# Mutating a minibinder against Nocardia RNA polymerase subunit beta

The target was the beta subunit of DNA-directed RNA polymerase from Nocardia, possibly just one domain of it.

Target sequence: MSVDTPSTRCEYYRRVCHLPAHVDPTTGCIRVRAGLVWAVQLPAELAQIVKMDLDRCQHGGGPVISHPRQAQWTFLTRSDIPARIAVRDLPLWRDQVKILRDGADIMLPSPSDRGPFYRAWITPAHSAFRPSGLAVLDSIRVCLTARERTDTNAHTRLYA

Starting 64-residue binder: MKREYRKVETVFRSEDERLYLYYYIEEEDGTTLEYFVIKRNGKTLTFIYRENGDRLELIKVILE

This is the structural model for those sequences.
């Protein structure tokens, strides 16, 4: 029976998922310094639609992490987004999309994650497969095209 | 049941517009559920995830 600790989880990410992860010994957080792996981070509600779009393709959308307390999802990608691509080229929500490129920290789920830092896999990594970052950005653009005319923030007292 | 909402940006437009809602609810047994609500063309698609350790598990999809 294996024990699930930050160290054993990090080892799994390194050996099985080919993610160059390391553990912060102070917090137990697990992170990847972006380089061989990049990521695209965006609001969770849009990300759900993007995942649906990507899952229609034969290759799928790859590993996806949720940050529920920040209402964000992170898509792990290959490091293939040209430097000239700017988030401002995406309409409507551009100041909430973040491309995590060389030097950025990509946070992965850790057994030490607590409270506001709880992180969980929507689609777990279980191999080296990661989609093109361009494919993820294209899906975002496609998903936003039909909503470009909805540039109205509504107060979100939830009506659920 | 008590709800704990995160701030959610909701976008409204004409009758063809999508409405995207995201919120979470903590159940009495400590389980947290996360809801994604998508509305388009008069139909509502709801995804419900359960927090389970290092996984958010999709447990229900409702089409209305």
């Amino acid at each position: 029976m294996s024990v699930d600790t930050p160290s054993t989880r990090c080892e799994y990410y390194r050996r099985v998922c080919h993610l160059p992860a390391h553990v912060d010994p102070t917090t137990g957080c697990i992170r990847v310094r972006a380089g061989l792996v990049w990521a695209v981070q965006l609001p969770a509600e849009l990300a759900q639609i993007v995942k649906m779009d990507l899952d229609r393709c034969q290759h799928g959308g790859g590993p996806v992490i949720s940050h529920p307390r920040q209402a964000q999802w992170t898509f792990l990608t290959r490091s293939d987004i040209p430097a000239r691509i700017a988030v401002r080229d995406l309409p409507l929500w551009r100041d909430q999309v973040k491309i995590l490129r060389d030097g950025a920290d990509i946070m992965l789920p850790s057994p030490s994650d607590r409270g506001p830092f709880y992180r969980a896999w929507i689609t777990p990594a279980h191999s080296a497969f990661r989609p093109s970052g361009l494919a993820v950005l294209d899906s975002i653009r496609v998903c936003l095209t039909a909503r470009e005319r909805t540039d109205t923030n509504a107060h979100t007292r939830l009506y659920a | 049941m008590k709800r704990e909402y995160r701030k959610v940006e909701t976008v409204f437009r004409s009758e063809d517009e999508r409405l995207y809602l995201y919120y979470y609810i903590e159940e009495e047994d400590g389980t947290t559920l996360e809801y994604f609500v998508i509305k388009r063309n008069g139909k509502t698609l709801t995804f419900i995830y359960r927090e389970n350790g290092d996984r958010l598990e999709l447990i229900k999809v409702i089409l209305e």

All structures and binding effects described here were computed, not measured.

The binder laid four strands against the target. On the first, Y20 rested on the target's helical E45 and I49, while Y22 touched target A71 and hydrogen-bonded to the P68 backbone. Binder F36, I38, F47 and Y49 covered more of the target's A44–M52 stretch, with Y49 also reaching W73 and I122.

Binder E34 and E51 formed salt bridges with target R69, and D54 with target R9. The backbones of binder D54 and L56 paired with target W121. From the loops, binder R6 hydrogen-bonded to the target backbone at P68 and R69, and R18 did so at C143.

Each variant was made from the incumbent, the best design up to that point, and compared with it.

## 1. R6Q+Y23F

The predicted effect of R6Q+Y23F was negative. R6 had lain against target R69 and bonded to the backbone there, but the shorter, neutral glutamine kept no steady contact, and the pose shifted. Position 23 stayed off the target with either ring. Suspicion fell on R6Q, although the pair did not isolate it.

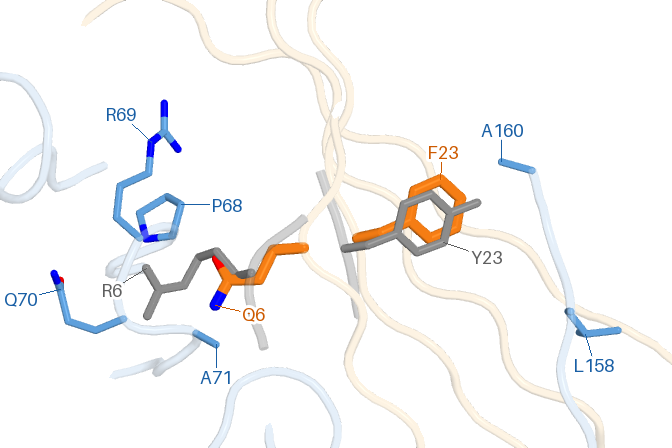
R6Q+Y23F near target P68, R69 and A71, with old side chains gray, new ones orange and target residues blue. Here and below, any dashes link polar atoms that lie close in one sampled model; the text follows the consensus of the predictions, so the two can differ.

## 2. R6E+E51A

R6E+E51A was predicted to destabilize the complex severely. E6 lost the arginine's hold on target P68 and R69, while A51 gave up the R69 salt bridge and only grazed Y118. As the binder moved, E34 also lost its bridge to R69, and R18 its bond to target C143. Either mutation could have been responsible.

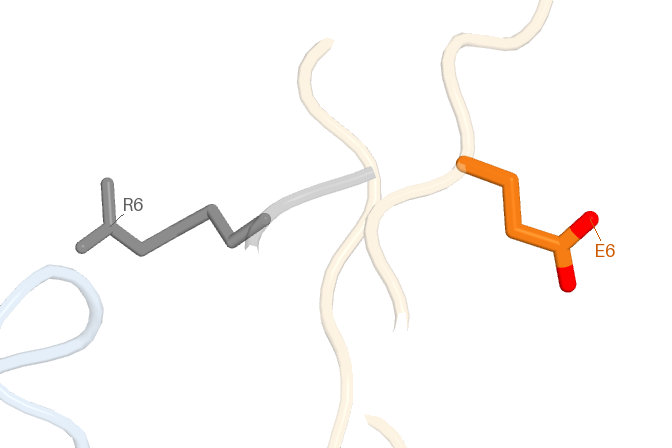
R6E, with the old binder laid onto the new pose and no target residue near enough to draw.

## 3. E9D+R13L

E9D+R13L gave a large predicted loss, and the variant could not be placed reliably on the target. Neither binder loop residue had made a steady contact before, so the contacts did not explain the result.

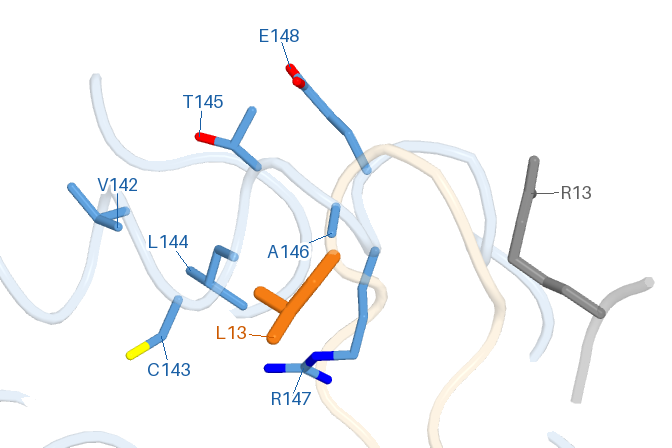
R13L beside target V142–E148, with the variant laid onto the earlier design's pose.

## 4. R6Q

R6Q alone made a much poorer predicted binder. The contacts with target P68 and R69 vanished, and in the shifted pose binder F36 left E45, I38 left I49 and R18 lost its bond to C143. In this design, arginine's long reach and hydrogen-bond donors apparently helped to hold the wider interface in position.

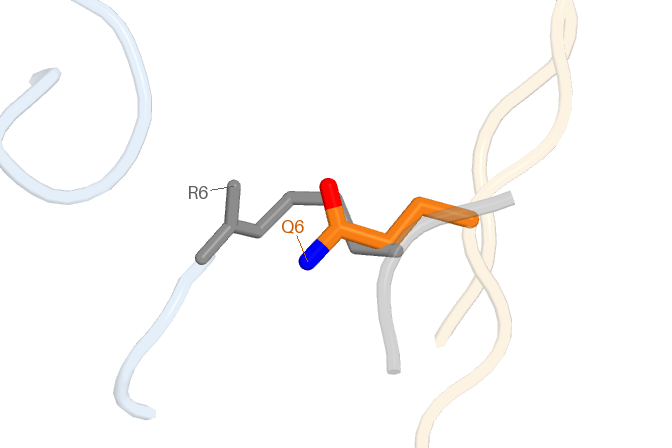
R6Q, with the old binder superimposed on the new pose and no target residue within drawing range.

## 5. L21Y+Y49S

The outcome for L21Y+Y49S was a predicted loss. Y49 had hydrogen-bonded to target Q48 and packed against Q48, W73 and I122; serine kept a hydroxyl but was probably too short to reach them. Position 21 had no steady contact before or after. The binder settled differently, and new contacts, including a salt bridge from its E26 to target R69, did not compensate.

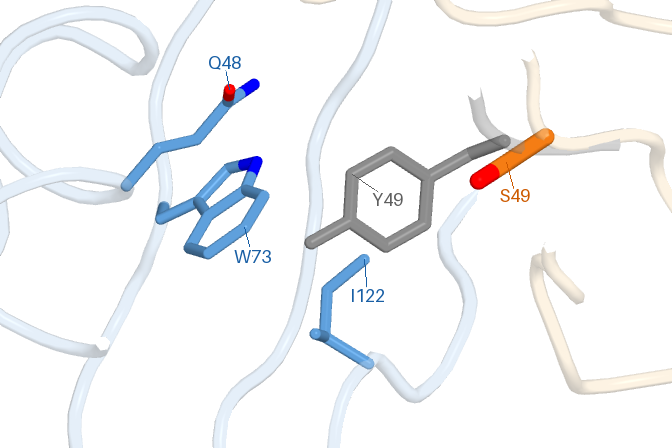
Y49S with target Q48, W73 and I122.

## 6. F47V

F47V left predicted binding essentially unchanged. The smaller valine still touched target Q48 but no longer reached M52. With a shift in pose, binder Y22 gained target A44 and L56 gained A120, while E34 lost its salt bridge to R69. The aromatic ring appeared dispensable, but the incumbent was kept.

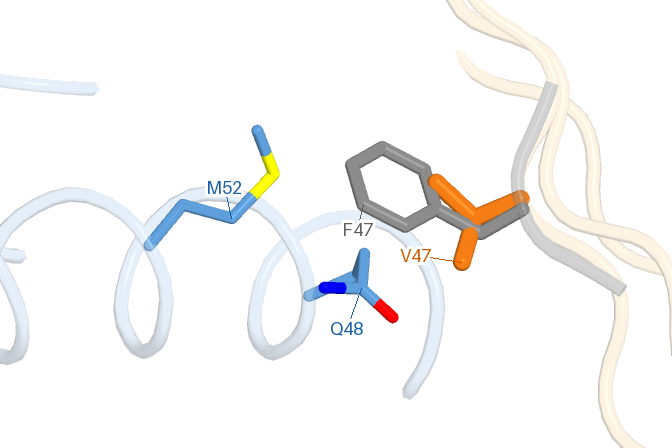
F47V beside target Q48 and M52.

## 7. R6I

For R6I, the predicted effect was strongly negative. Isoleucine, whose side chain cannot donate hydrogen bonds, retained none of the contacts with target P68 and R69. The pose moved and binder F36 came off target W73. In this background, a hydrophobic residue was no substitute for arginine either.

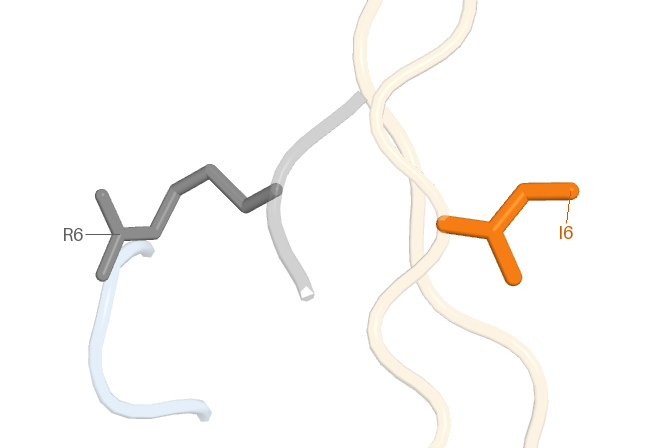
R6I, with the old binder overlaid on the new pose and no target residue close enough to show.

## 8. Y49F+R55E

Y49F+R55E was a far poorer predicted binder, with no dependable placement on the target. Y49F removed the hydroxyl that could bond to target Q48, and R55E reversed the charge of a side chain resting on target P124. Their contributions could not be separated.

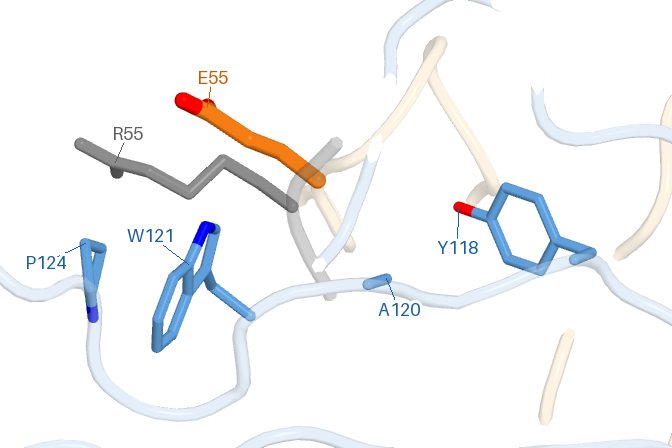
R55E near target Y118, A120, W121 and P124.

## 9. K7Y

K7Y was predicted to destabilize the complex. Neither lysine nor tyrosine touched the target steadily, yet binder R18 lost its bond to target C143 and Y20 lost its packing on I49. The effect seemed indirect, and its cause was unclear.

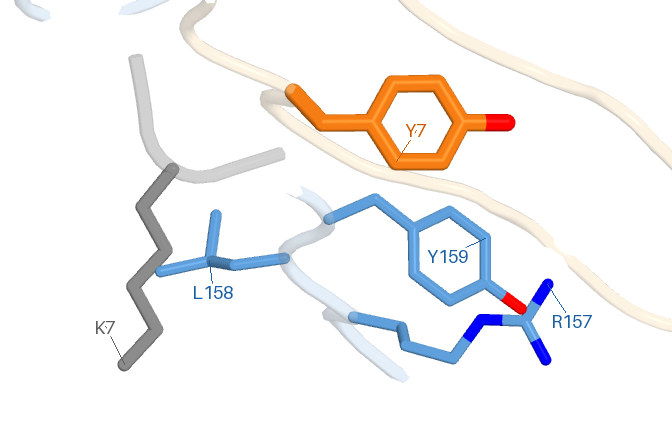
K7Y near target R157, L158 and Y159, with the old binder laid onto the new pose.

## 10. E51D

E51D produced a large predicted loss and left the binding pose uncertain. Glutamate had formed a salt bridge with target R69 while lying against Y118. Aspartate has the same charge but one methylene fewer, which suggested that reach mattered here and charge alone was insufficient.

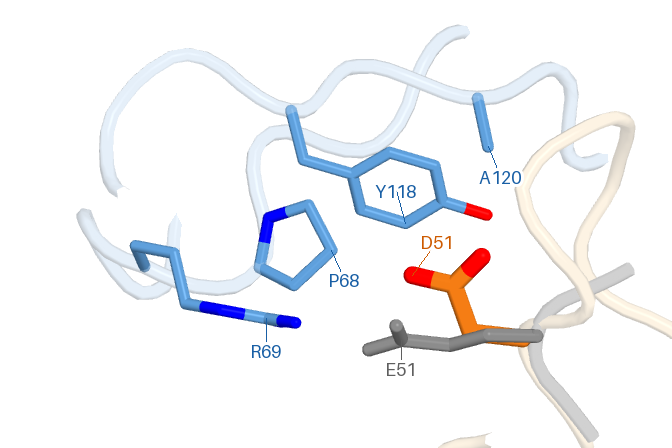
E51D near target P68, R69, Y118 and A120, with the variant placed on the earlier design's pose.

## 11. V8D+R55I

V8D+R55I had a negative predicted effect. Isoleucine preserved the packing that R55 had made on target P124, and position 8 remained without a steady contact. The pose shifted, but the local contacts offered no explanation for the loss.

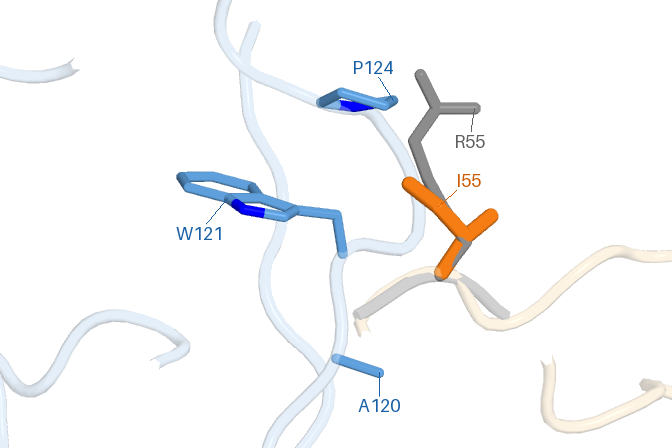
R55I with target A120, W121 and P124.

## 12. Y5E+R13Q

With Y5E+R13Q, the design became a poorer predicted binder. Neither loop position engaged the target steadily before or after, although the pose changed and binder D54 gained packing on target W121. The pair made the binder more negative, but no contact tied that to the outcome.

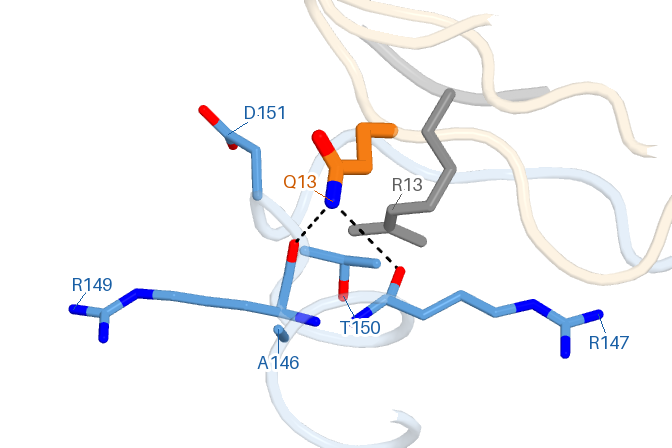
R13Q near target A146, R147, R149, T150 and D151.

## 13. Y49D+L56F

Y49D+L56F was predicted to destabilize the complex greatly, and no trustworthy pose emerged. Y49D put a short, charged group where a ring had covered target W73 and I122, plausibly a poor match for that nonpolar surface. L56F enlarged a residue that packed on I122 and paired with the W121 backbone. Either change might have disrupted this shared patch.

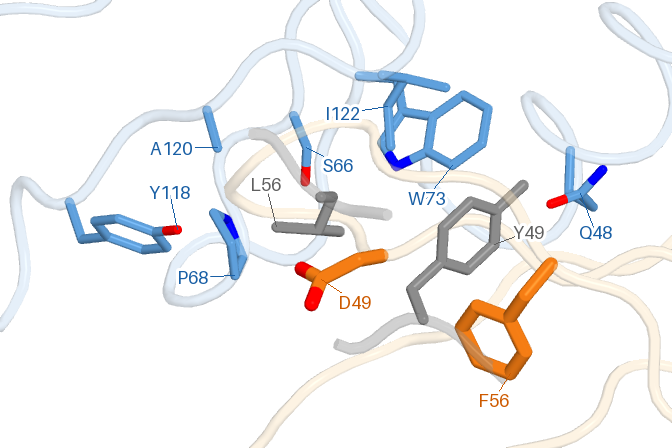
Y49D+L56F near target Q48, W73, Y118, A120 and I122, with the variant laid onto the earlier design's pose.

## 14. Y22E

The predicted effect of Y22E was positive, and this variant became the incumbent. Tyrosine had touched target A71 and bonded to the P68 backbone, whereas glutamate merely brushed E45.

The binder rearranged around the mutation. Its Y20 left target E45 and I49, and R18 let go of C143, but L21 now packed on E45 and L46, and T10 on W93. Binder Y23 took over the contacts with target P68 and A71. The gain probably came from this repositioning of the first strand, which brought nonpolar side chains onto the target, since the glutamate itself made so little contact.

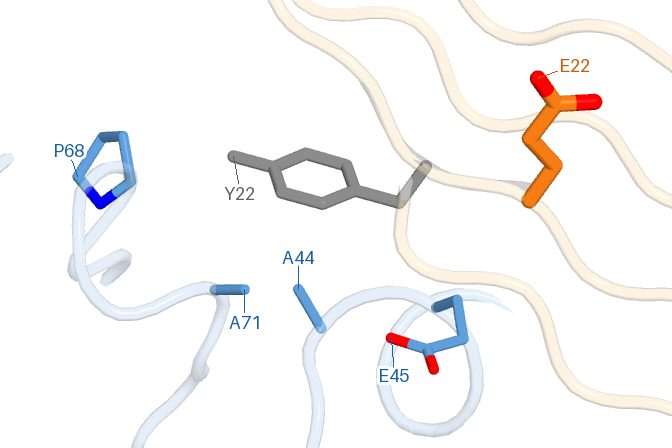
Y22E with target A44, E45, P68 and A71.

## 15. L56Y

Added to the Y22E incumbent, L56Y caused a large predicted loss, with no reliable pose. Leucine had fitted against target I122 while its backbone paired with W121. A bulky ring may have crowded that pairing, a reading also consistent with the earlier variant containing L56F.

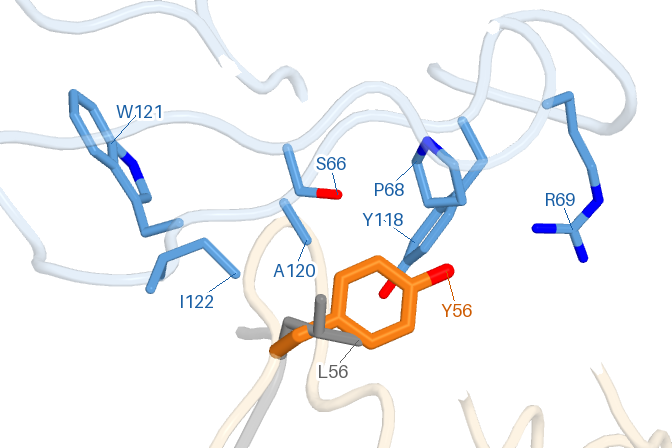
L56Y near target Y118, A120, W121 and I122, with the variant overlaid on the earlier design's pose.

## 16. R6Q

In the Y22E background, R6Q was predicted to be roughly neutral, and it was not carried forward. Glutamine again lost the contacts with target P68 and R69, and the shift took binder T10 off W93 and F12 off L144. In this incumbent, however, R6 had sat close to the like charge of R69, so relief of repulsion may have offset the losses. The value of R6 evidently depended on the surrounding design.

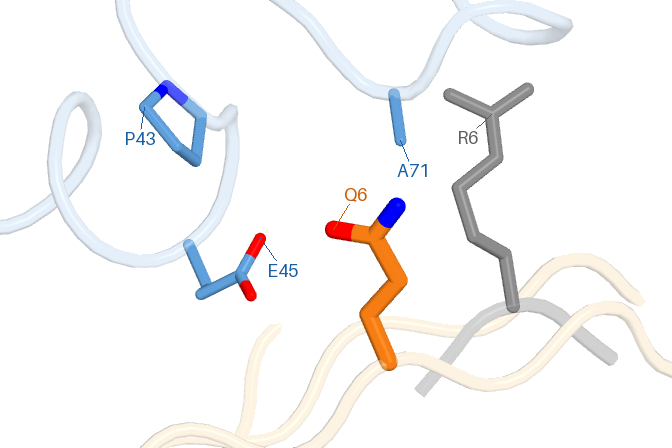
R6Q near target P43, E45 and A71, with the old binder laid onto the new pose.

## 17. F12I

F12I made no appreciable difference to predicted binding, so the incumbent stayed. Isoleucine packed against target L144 as phenylalanine had. This spot seemed content with a nonpolar side chain, aromatic or not.

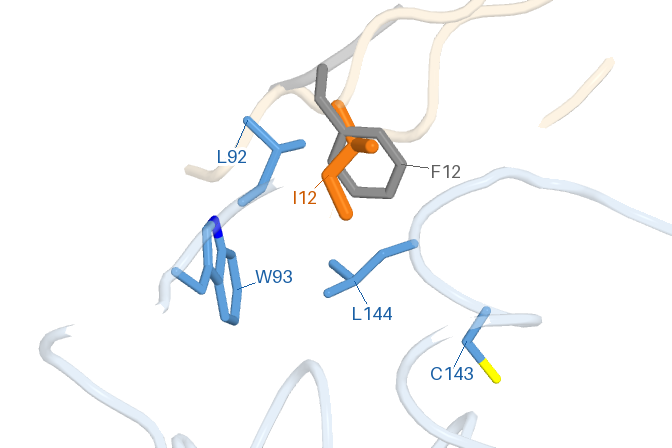
F12I among target L92, W93, C143 and L144.

## 18. Y23F+F36H

Y23F+F36H was predicted to stabilize the complex and became the incumbent. F23 gave up tyrosine's hydrogen bond to the target P68 backbone, but kept A44 and A71 and added packing on E45 and P68. H36 lost the E45 contact, retained A44, Q48 and W73, and hydrogen-bonded to the A44 backbone, which a phenylalanine ring cannot do.

Nearby, binder E34 traded packing on target P68 for hydrogen bonds to S66 and W73, and T32 moved onto P68. E51 lost its salt bridge to target R69, and Y49 its packing on Q48. Neither mutation was tested alone in this background, so the gain belonged to the pair.

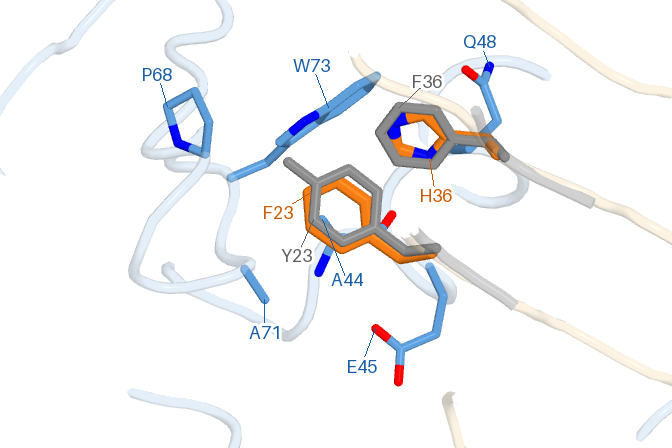
Y23F+F36H with target A44, E45, Q48, P68, A71 and W73.

## What the target favors

The best design carried Y22E+Y23F+F36H. It was a far better predicted binder than the start, with a confidently modelled interface.

Final sequence: MKREYRKVETVFRSEDERLYLEFYIEEEDGTTLEYHVIKRNGKTLTFIYRENGDRLELIKVILE

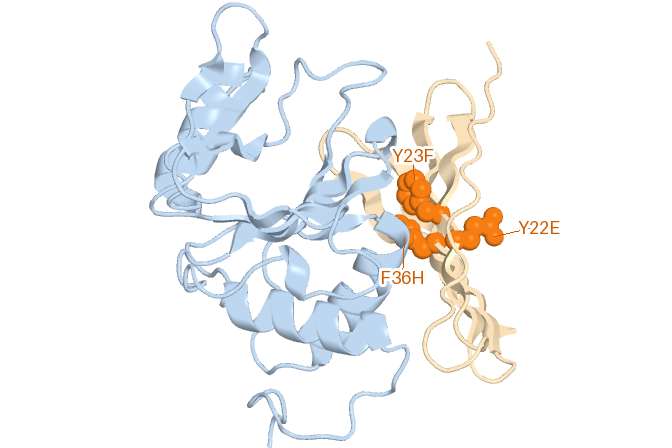
The whole final complex, with the target pale blue, the binder pale orange and side chains that differ from the start as orange spheres.

The predictions favored nonpolar coverage of the target's A44–M52 stretch and neighboring P68 and A71, supplied by binder L21, F23, I38 and F47. Glutamate was preferred to tyrosine at position 22, apparently by allowing this arrangement. Alongside F23, position 36 suited a ring that could also hydrogen-bond. Binder E34 bonded to target S66 and W73, while E27 and D54 met the positive charges of target R69 and R9.

The predictions also favored keeping binder Y49 across target Q48, W73 and I122, although it was only ever changed in pairs. Position 51 preferred glutamate's length and kept its contact with target Y118 even after the salt bridge had gone. Leucine suited position 56, where the binder's backbone paired with target W121. Positions 12 and 47 tolerated smaller hydrophobic residues.

The changes to avoid, on these predictions, were shortening residue 51, putting an aromatic ring at 56, and replacing R6 without Y22E in place. Loop residues with no steady contact were not safe to change freely either.